The target was a WD40 repeat domain-containing protein from Actinomadura madurae.

Target sequence: MGPAPPPPGRRLRGHAAEIRAIAFSPSGRRLATAGLDRTVVVWDAARRSKWAVLTGHSDVVLGLDFSRDDRTLLSSGGDQTITAWDLDLRRAAATVSALR

Starting binder sequence: MDFKRVFRIVKIIFKFLKNAKKKKLNKIKFSDIFEVLKFFLKDLPKEDYEELIKEFKKNLKKIYSEEETKEFIKEAREFLKKL

All structures and binding effects described here were computed, not measured.

The first step, Phe16Leu/Lys27Met/Asp32Glu/Ile33Ser, was predicted to leave the binder sticking just as before. In helix 1, Leu16 kept most of the phenylalanine's contacts but lost the target's Val96, from which Glu32 and Ser33 in helix 2 also withdrew. New hydrogen bonds, including one from the backbone of loop residue Met27 to target Arg100, may have compensated. The starting design remained the baseline, the best design so far.

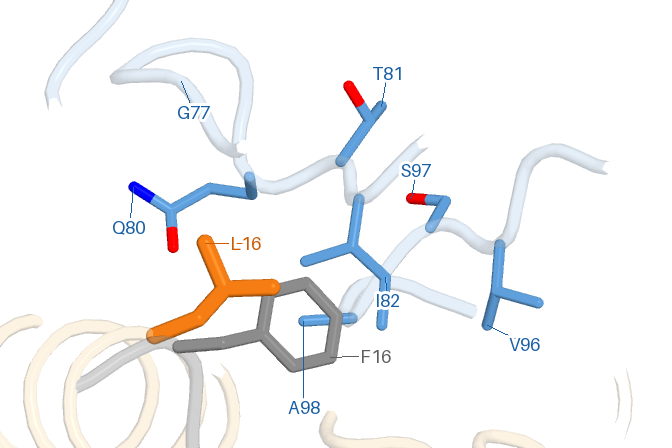
Phe16Leu near target Gln80, Ile82, Val96 and Ala98, with the old side chain gray, the new one orange and target residues blue. Throughout, dashed lines are the polar contacts of just the one model drawn; the description keeps to bonds found in a majority of the models.

Judged against the baseline, the Val36Lys variant's predicted hold was far looser. Val36, in helix 2, had packed against target Ala94, Thr95 and Val96, whereas the lysine variant could not be placed reliably. A long, charged side chain probably suited this largely nonpolar strand poorly.

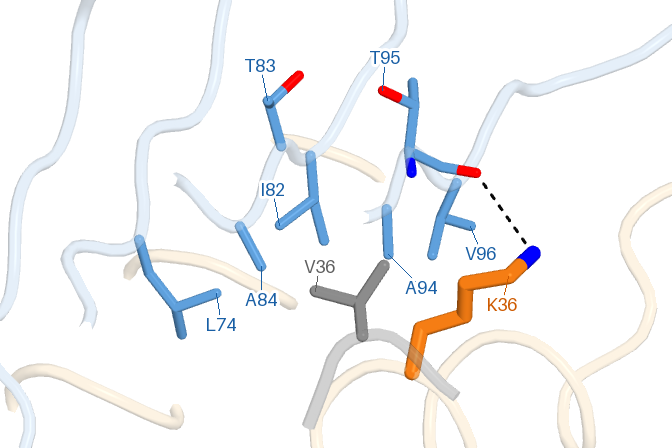
Val36Lys beside target Ala94, Thr95 and Val96.

Ile12Gln was predicted to make binding stronger. The helix 1 isoleucine had packed only against target Leu74. Glutamine retained that contact, reached Gly63 and formed hydrogen bonds to Asp65 and Ser76. Its amide, which can both donate and accept hydrogen bonds, apparently satisfied polar groups that a hydrocarbon could not. This variant became the baseline.

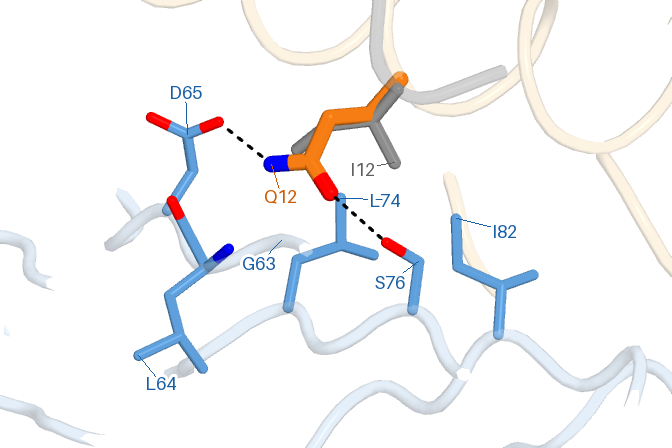
Ile12Gln among target Gly63, Asp65, Leu74 and Ser76.

Phe39Thr, compared with the new baseline, produced looser modelled binding. The helix 2 ring had covered target Thr72, Ala84 and Ala93, while threonine reached only Thr72. The hydrogen bond it made there seemingly could not repay the loss of broad nonpolar packing, and Phe39 was retained.

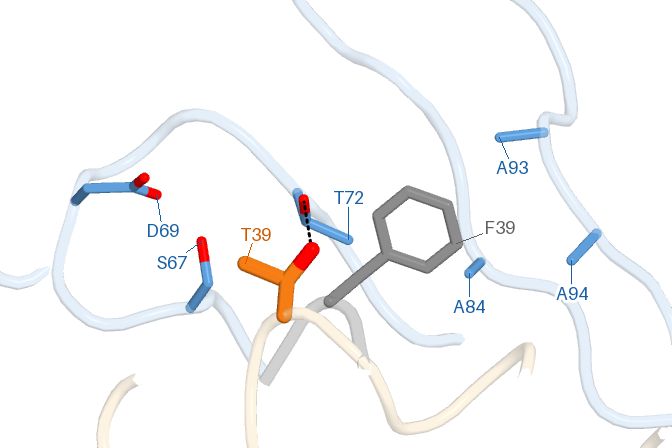
Phe39Thr near target Thr72, Ala84 and Ala93.

With Ile28Val, the binder's affinity was expected to hold steady. Both loop side chains rested against target Ala98, suggesting that isoleucine's extra carbon contributed little. The baseline was unchanged.

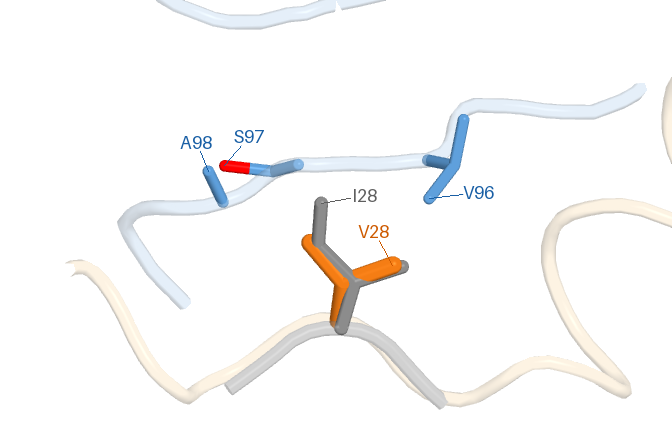
Ile28Val alongside target Val96, Ser97 and Ala98.

The Ile9Leu/Lys23Trp/Leu25Val/Asp32Glu variant was predicted to bind far worse. In helix 1, Leu9 only grazed target Asp65 and Leu74, against which isoleucine had packed, and Trp23 found no stable partner. Val25, in the loop, lost target Ala98, while Glu32 stayed on Val96. The binder also lost the Gln12 hydrogen bond to target Asp65 and the Asp2 salt bridge to target Arg68. No single substitution could be blamed, and all were discarded.

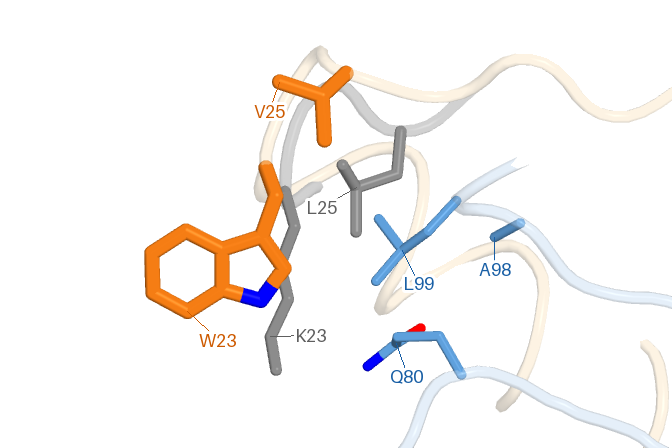
Leu25Val and Lys23Trp with target Gln80, Ala98 and Leu99.

Put simply, Val36Ile left the modelled binder sticking as tightly as before. Isoleucine kept the contacts with target Ala94 and Val96 and added Thr83, although the binder's Ile33 slipped off Val96. The site thus appeared to accept a slightly larger nonpolar residue without rewarding it, and the baseline stood.

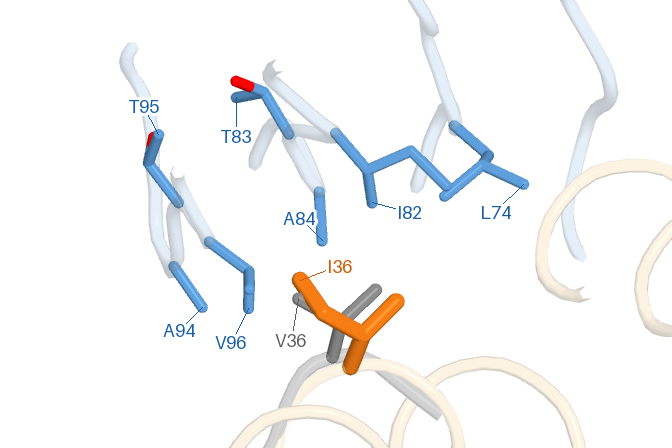
Val36Ile near target Thr83, Ala94 and Val96.

The Asn19His/Ile33Phe/Phe39Asp/Asp43Ser variant had a far looser predicted hold than the baseline. No dependable binding arrangement emerged, so its contacts could not be read. Replacing the Phe39 ring with a charge over target Ala84 and Ala93 was a plausible cause, given the threonine result, but the other substitutions could not be excluded. The set was rejected.

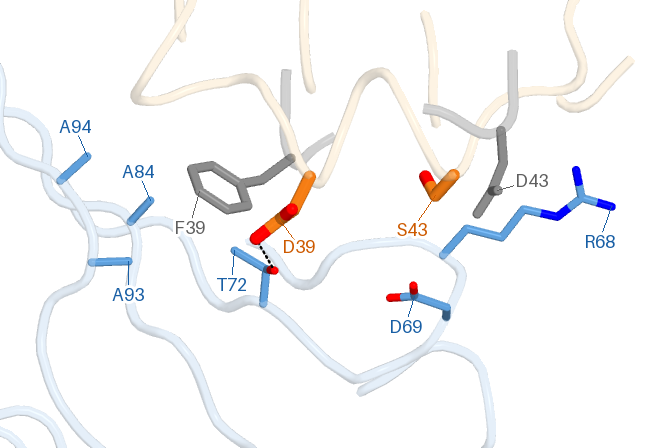
Phe39Asp and Asp43Ser with target Arg68, Asp69, Thr72, Ala84 and Ala93.

On the next prediction, Asn19Asp made binding no different. Either helix 1 residue merely brushed target Gln80, so the added charge presumably had little to act on. Asn19 was kept.

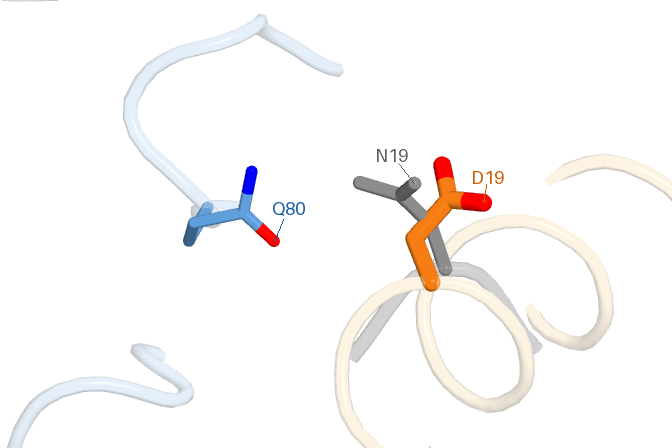
Asn19Asp near target Gln80.

Ile13Tyr produced much looser computed binding than the baseline. Where the helix 1 isoleucine had touched only target Ile82, tyrosine also reached Val96, Ser97 and Ala98. However, the binder's Gln12 lost its packing against target Gly63 and Leu74 and its hydrogen bond to Asp65. The bulky ring probably displaced the helix, gaining contacts at the expense of better ones, and it was not adopted.

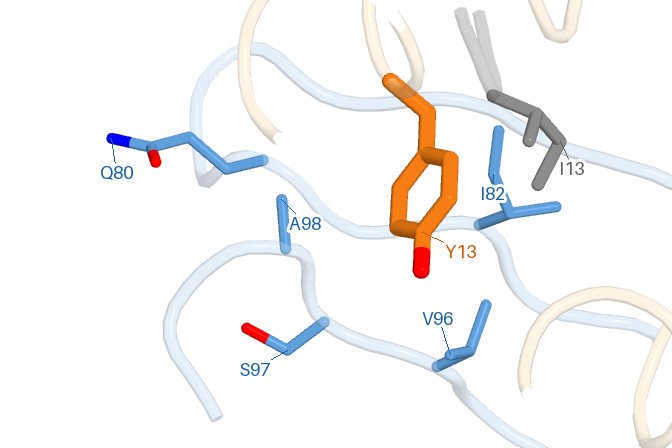
Ile13Tyr near target Ile82, Val96, Ser97 and Ala98, with the old binder superimposed on the new pose.

With Ile13Val/Asn26Lys/Asp32Glu/Val36Ile, affinity was expected to rise. Val13 still packed against target Ile82 and Glu32 against Val96, while Ile36 again added Thr83. In the loop, where Asn26 had lacked a steady partner, Lys26 packed against target Ala98 and Leu99 and formed a backbone-to-backbone hydrogen bond with Ala98. Val36Ile alone had been neutral, but the gain could not be assigned to any one substitution. All four entered the baseline.

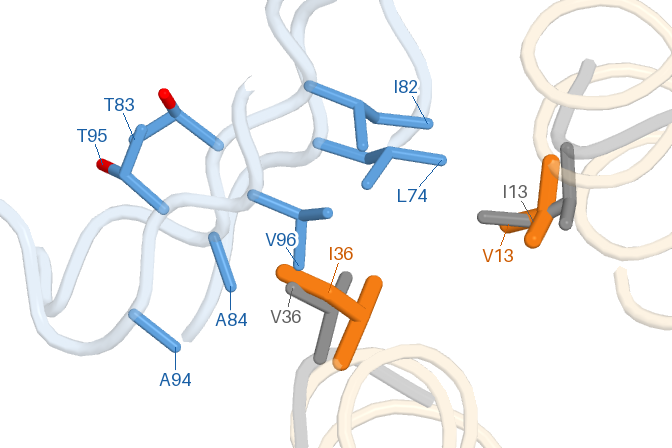
Val36Ile and Ile13Val with target Ile82, Thr83, Ala94 and Val96.

The Asp2Asn/Arg5Asn/Ile9Lys/Lys42Arg variant bound worse in the prediction. Asn2 remained marginal, and Asn5 moved from target Pro26 to Arg68. Arg42, in helix 2, kept the salt bridge to target Asp69 but lay near the like-charged Arg71. Lys9 formed a salt bridge with target Asp65, while the binder's Gln12 lost its hydrogen bond to that residue. Competition for the aspartate was one possible explanation, and the baseline was retained.

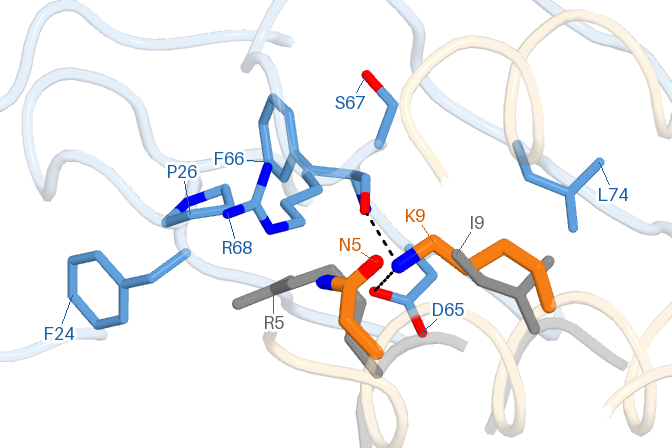
Arg5Asn and Ile9Lys near target Pro26, Asp65, Phe66 and Arg68.

Gln12Phe was predicted to make the binder stick far less tightly. The ring lay against a wider area, including target Leu64, Ser75 and Ile82, but could not replace the hydrogen bonds to Asp65 and Ser76. Together with the original isoleucine, this suggested that polar pairing mattered more here than nonpolar coverage. Gln12 stayed.

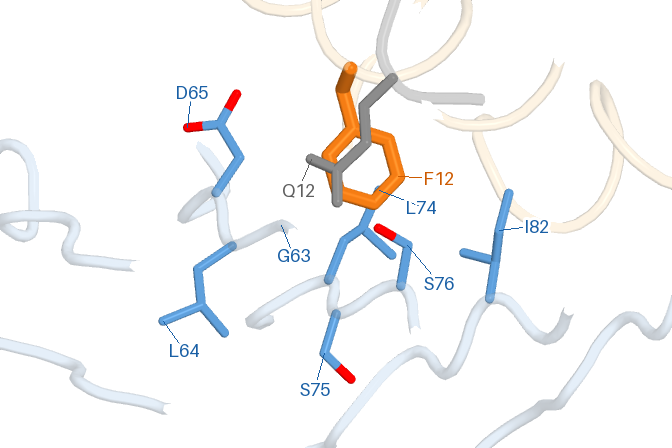
Gln12Phe among target Leu64, Asp65, Leu74, Ser76 and Ile82.

Against the baseline, the modelled hold of Asp2Glu/Arg5Leu/Arg8Tyr/Val13Leu was neither firmer nor looser. Tyr8, in helix 1, gave up the arginine's salt bridge to target Asp65, while Glu2 gained one to Arg68. Leu5 packed against target Pro26 and Arg68, and Leu13 preserved the Ile82 contact. Gains and losses may have balanced, and none of the substitutions was kept.

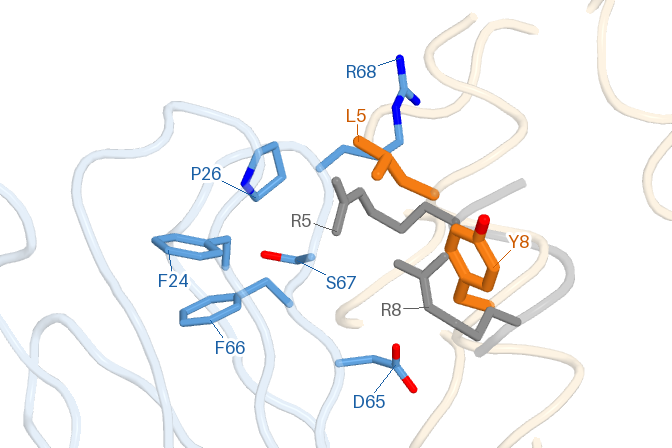
Arg5Leu and Arg8Tyr near target Pro26, Asp65 and Arg68.

Lys23Thr made no difference to predicted binding and left the baseline in place. Both helix 1 residues had only a glancing contact with target Gln80. The binder's Lys26 exchanged its backbone hydrogen bond with target Ala98 for a bond to the Ser97 backbone, suggesting that the loop could settle in more than one way.

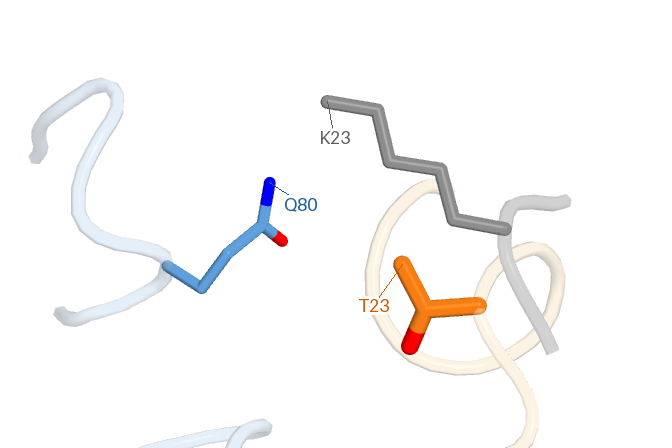
Lys23Thr near target Gln80.

Asp2Trp/Arg5Glu/Glu35Tyr/Asp43Asn produced computed binding equivalent to the baseline's. Trp2 packed against target Arg68, Glu5 formed a salt bridge with it, and Tyr35 in helix 2 settled on Ala94. Asn43 removed a negative charge near target Asp69. The binder's Arg8 lost its salt bridge to target Asp65, which may have offset these gains, and the set was not carried forward.

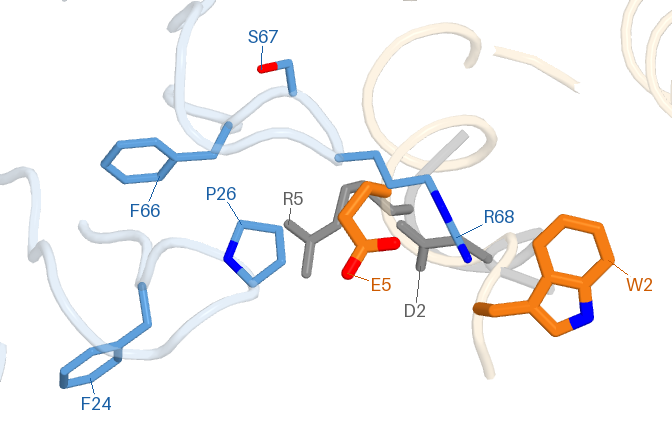
Arg5Glu and Asp2Trp near target Pro26 and Arg68.

With Ala20Gln, affinity was expected to stay level. The longer helix 1 side chain packed against target Ala98, which alanine had scarcely reached, but the added contact brought no evident benefit. The baseline was unchanged.

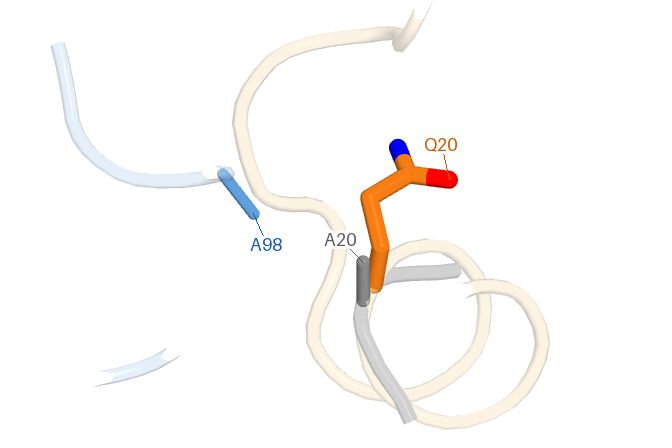
Ala20Gln beside target Ala98.

The best design overall carried Ile12Gln/Ile13Val/Asn26Lys/Asp32Glu/Val36Ile. It was predicted to bind far better than the starting design, with a confidently modelled interface.

Final binder sequence: MDFKRVFRIVKQVFKFLKNAKKKKLKKIKFSEIFEILKFFLKDLPKEDYEELIKEFKKNLKKIYSEEETKEFIKEAREFLKKL

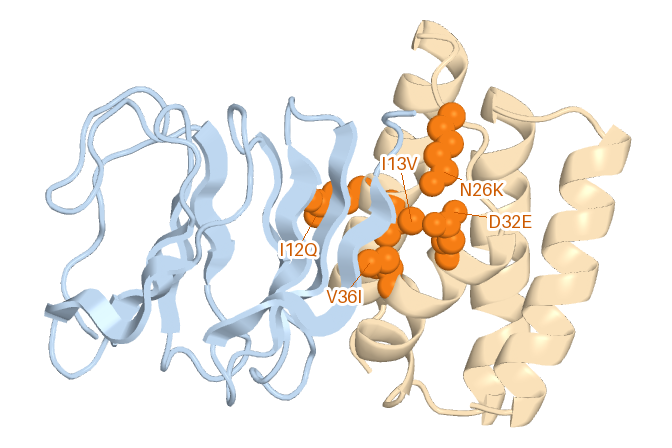
The final complex, with the target pale blue, the binder pale orange and side chains differing from the start as orange spheres.

Taken together, the predictions favored a polar anchor surrounded by well-fitted nonpolar packing. In helix 1, the anchor was Gln12, hydrogen-bonded to target Asp65 and Ser76, and every variant seen to lose its bond to Asp65 fared worse. Position 13 suited an aliphatic residue against target Ile82, beside the broad contact of Phe16. In helix 2, the predictions favored valine or isoleucine at position 36, against target Ala94 and Val96, and phenylalanine at 39, over Thr72, Ala84 and Ala93. Phe40 packed around target Leu74 but was never varied. The connecting loop lay along target Ala98 and Leu99, although the benefit of Lys26 was never isolated, and binder positions 19, 20, 23 and 28 tolerated the single substitutions tried.

The changes to avoid, on these predictions, were a nonpolar residue at binder position 12, a bulky ring at 13, a lysine at 36 and a small polar residue at 39. Extra contacts were a poor bargain when they came at the cost of the anchoring hydrogen bonds.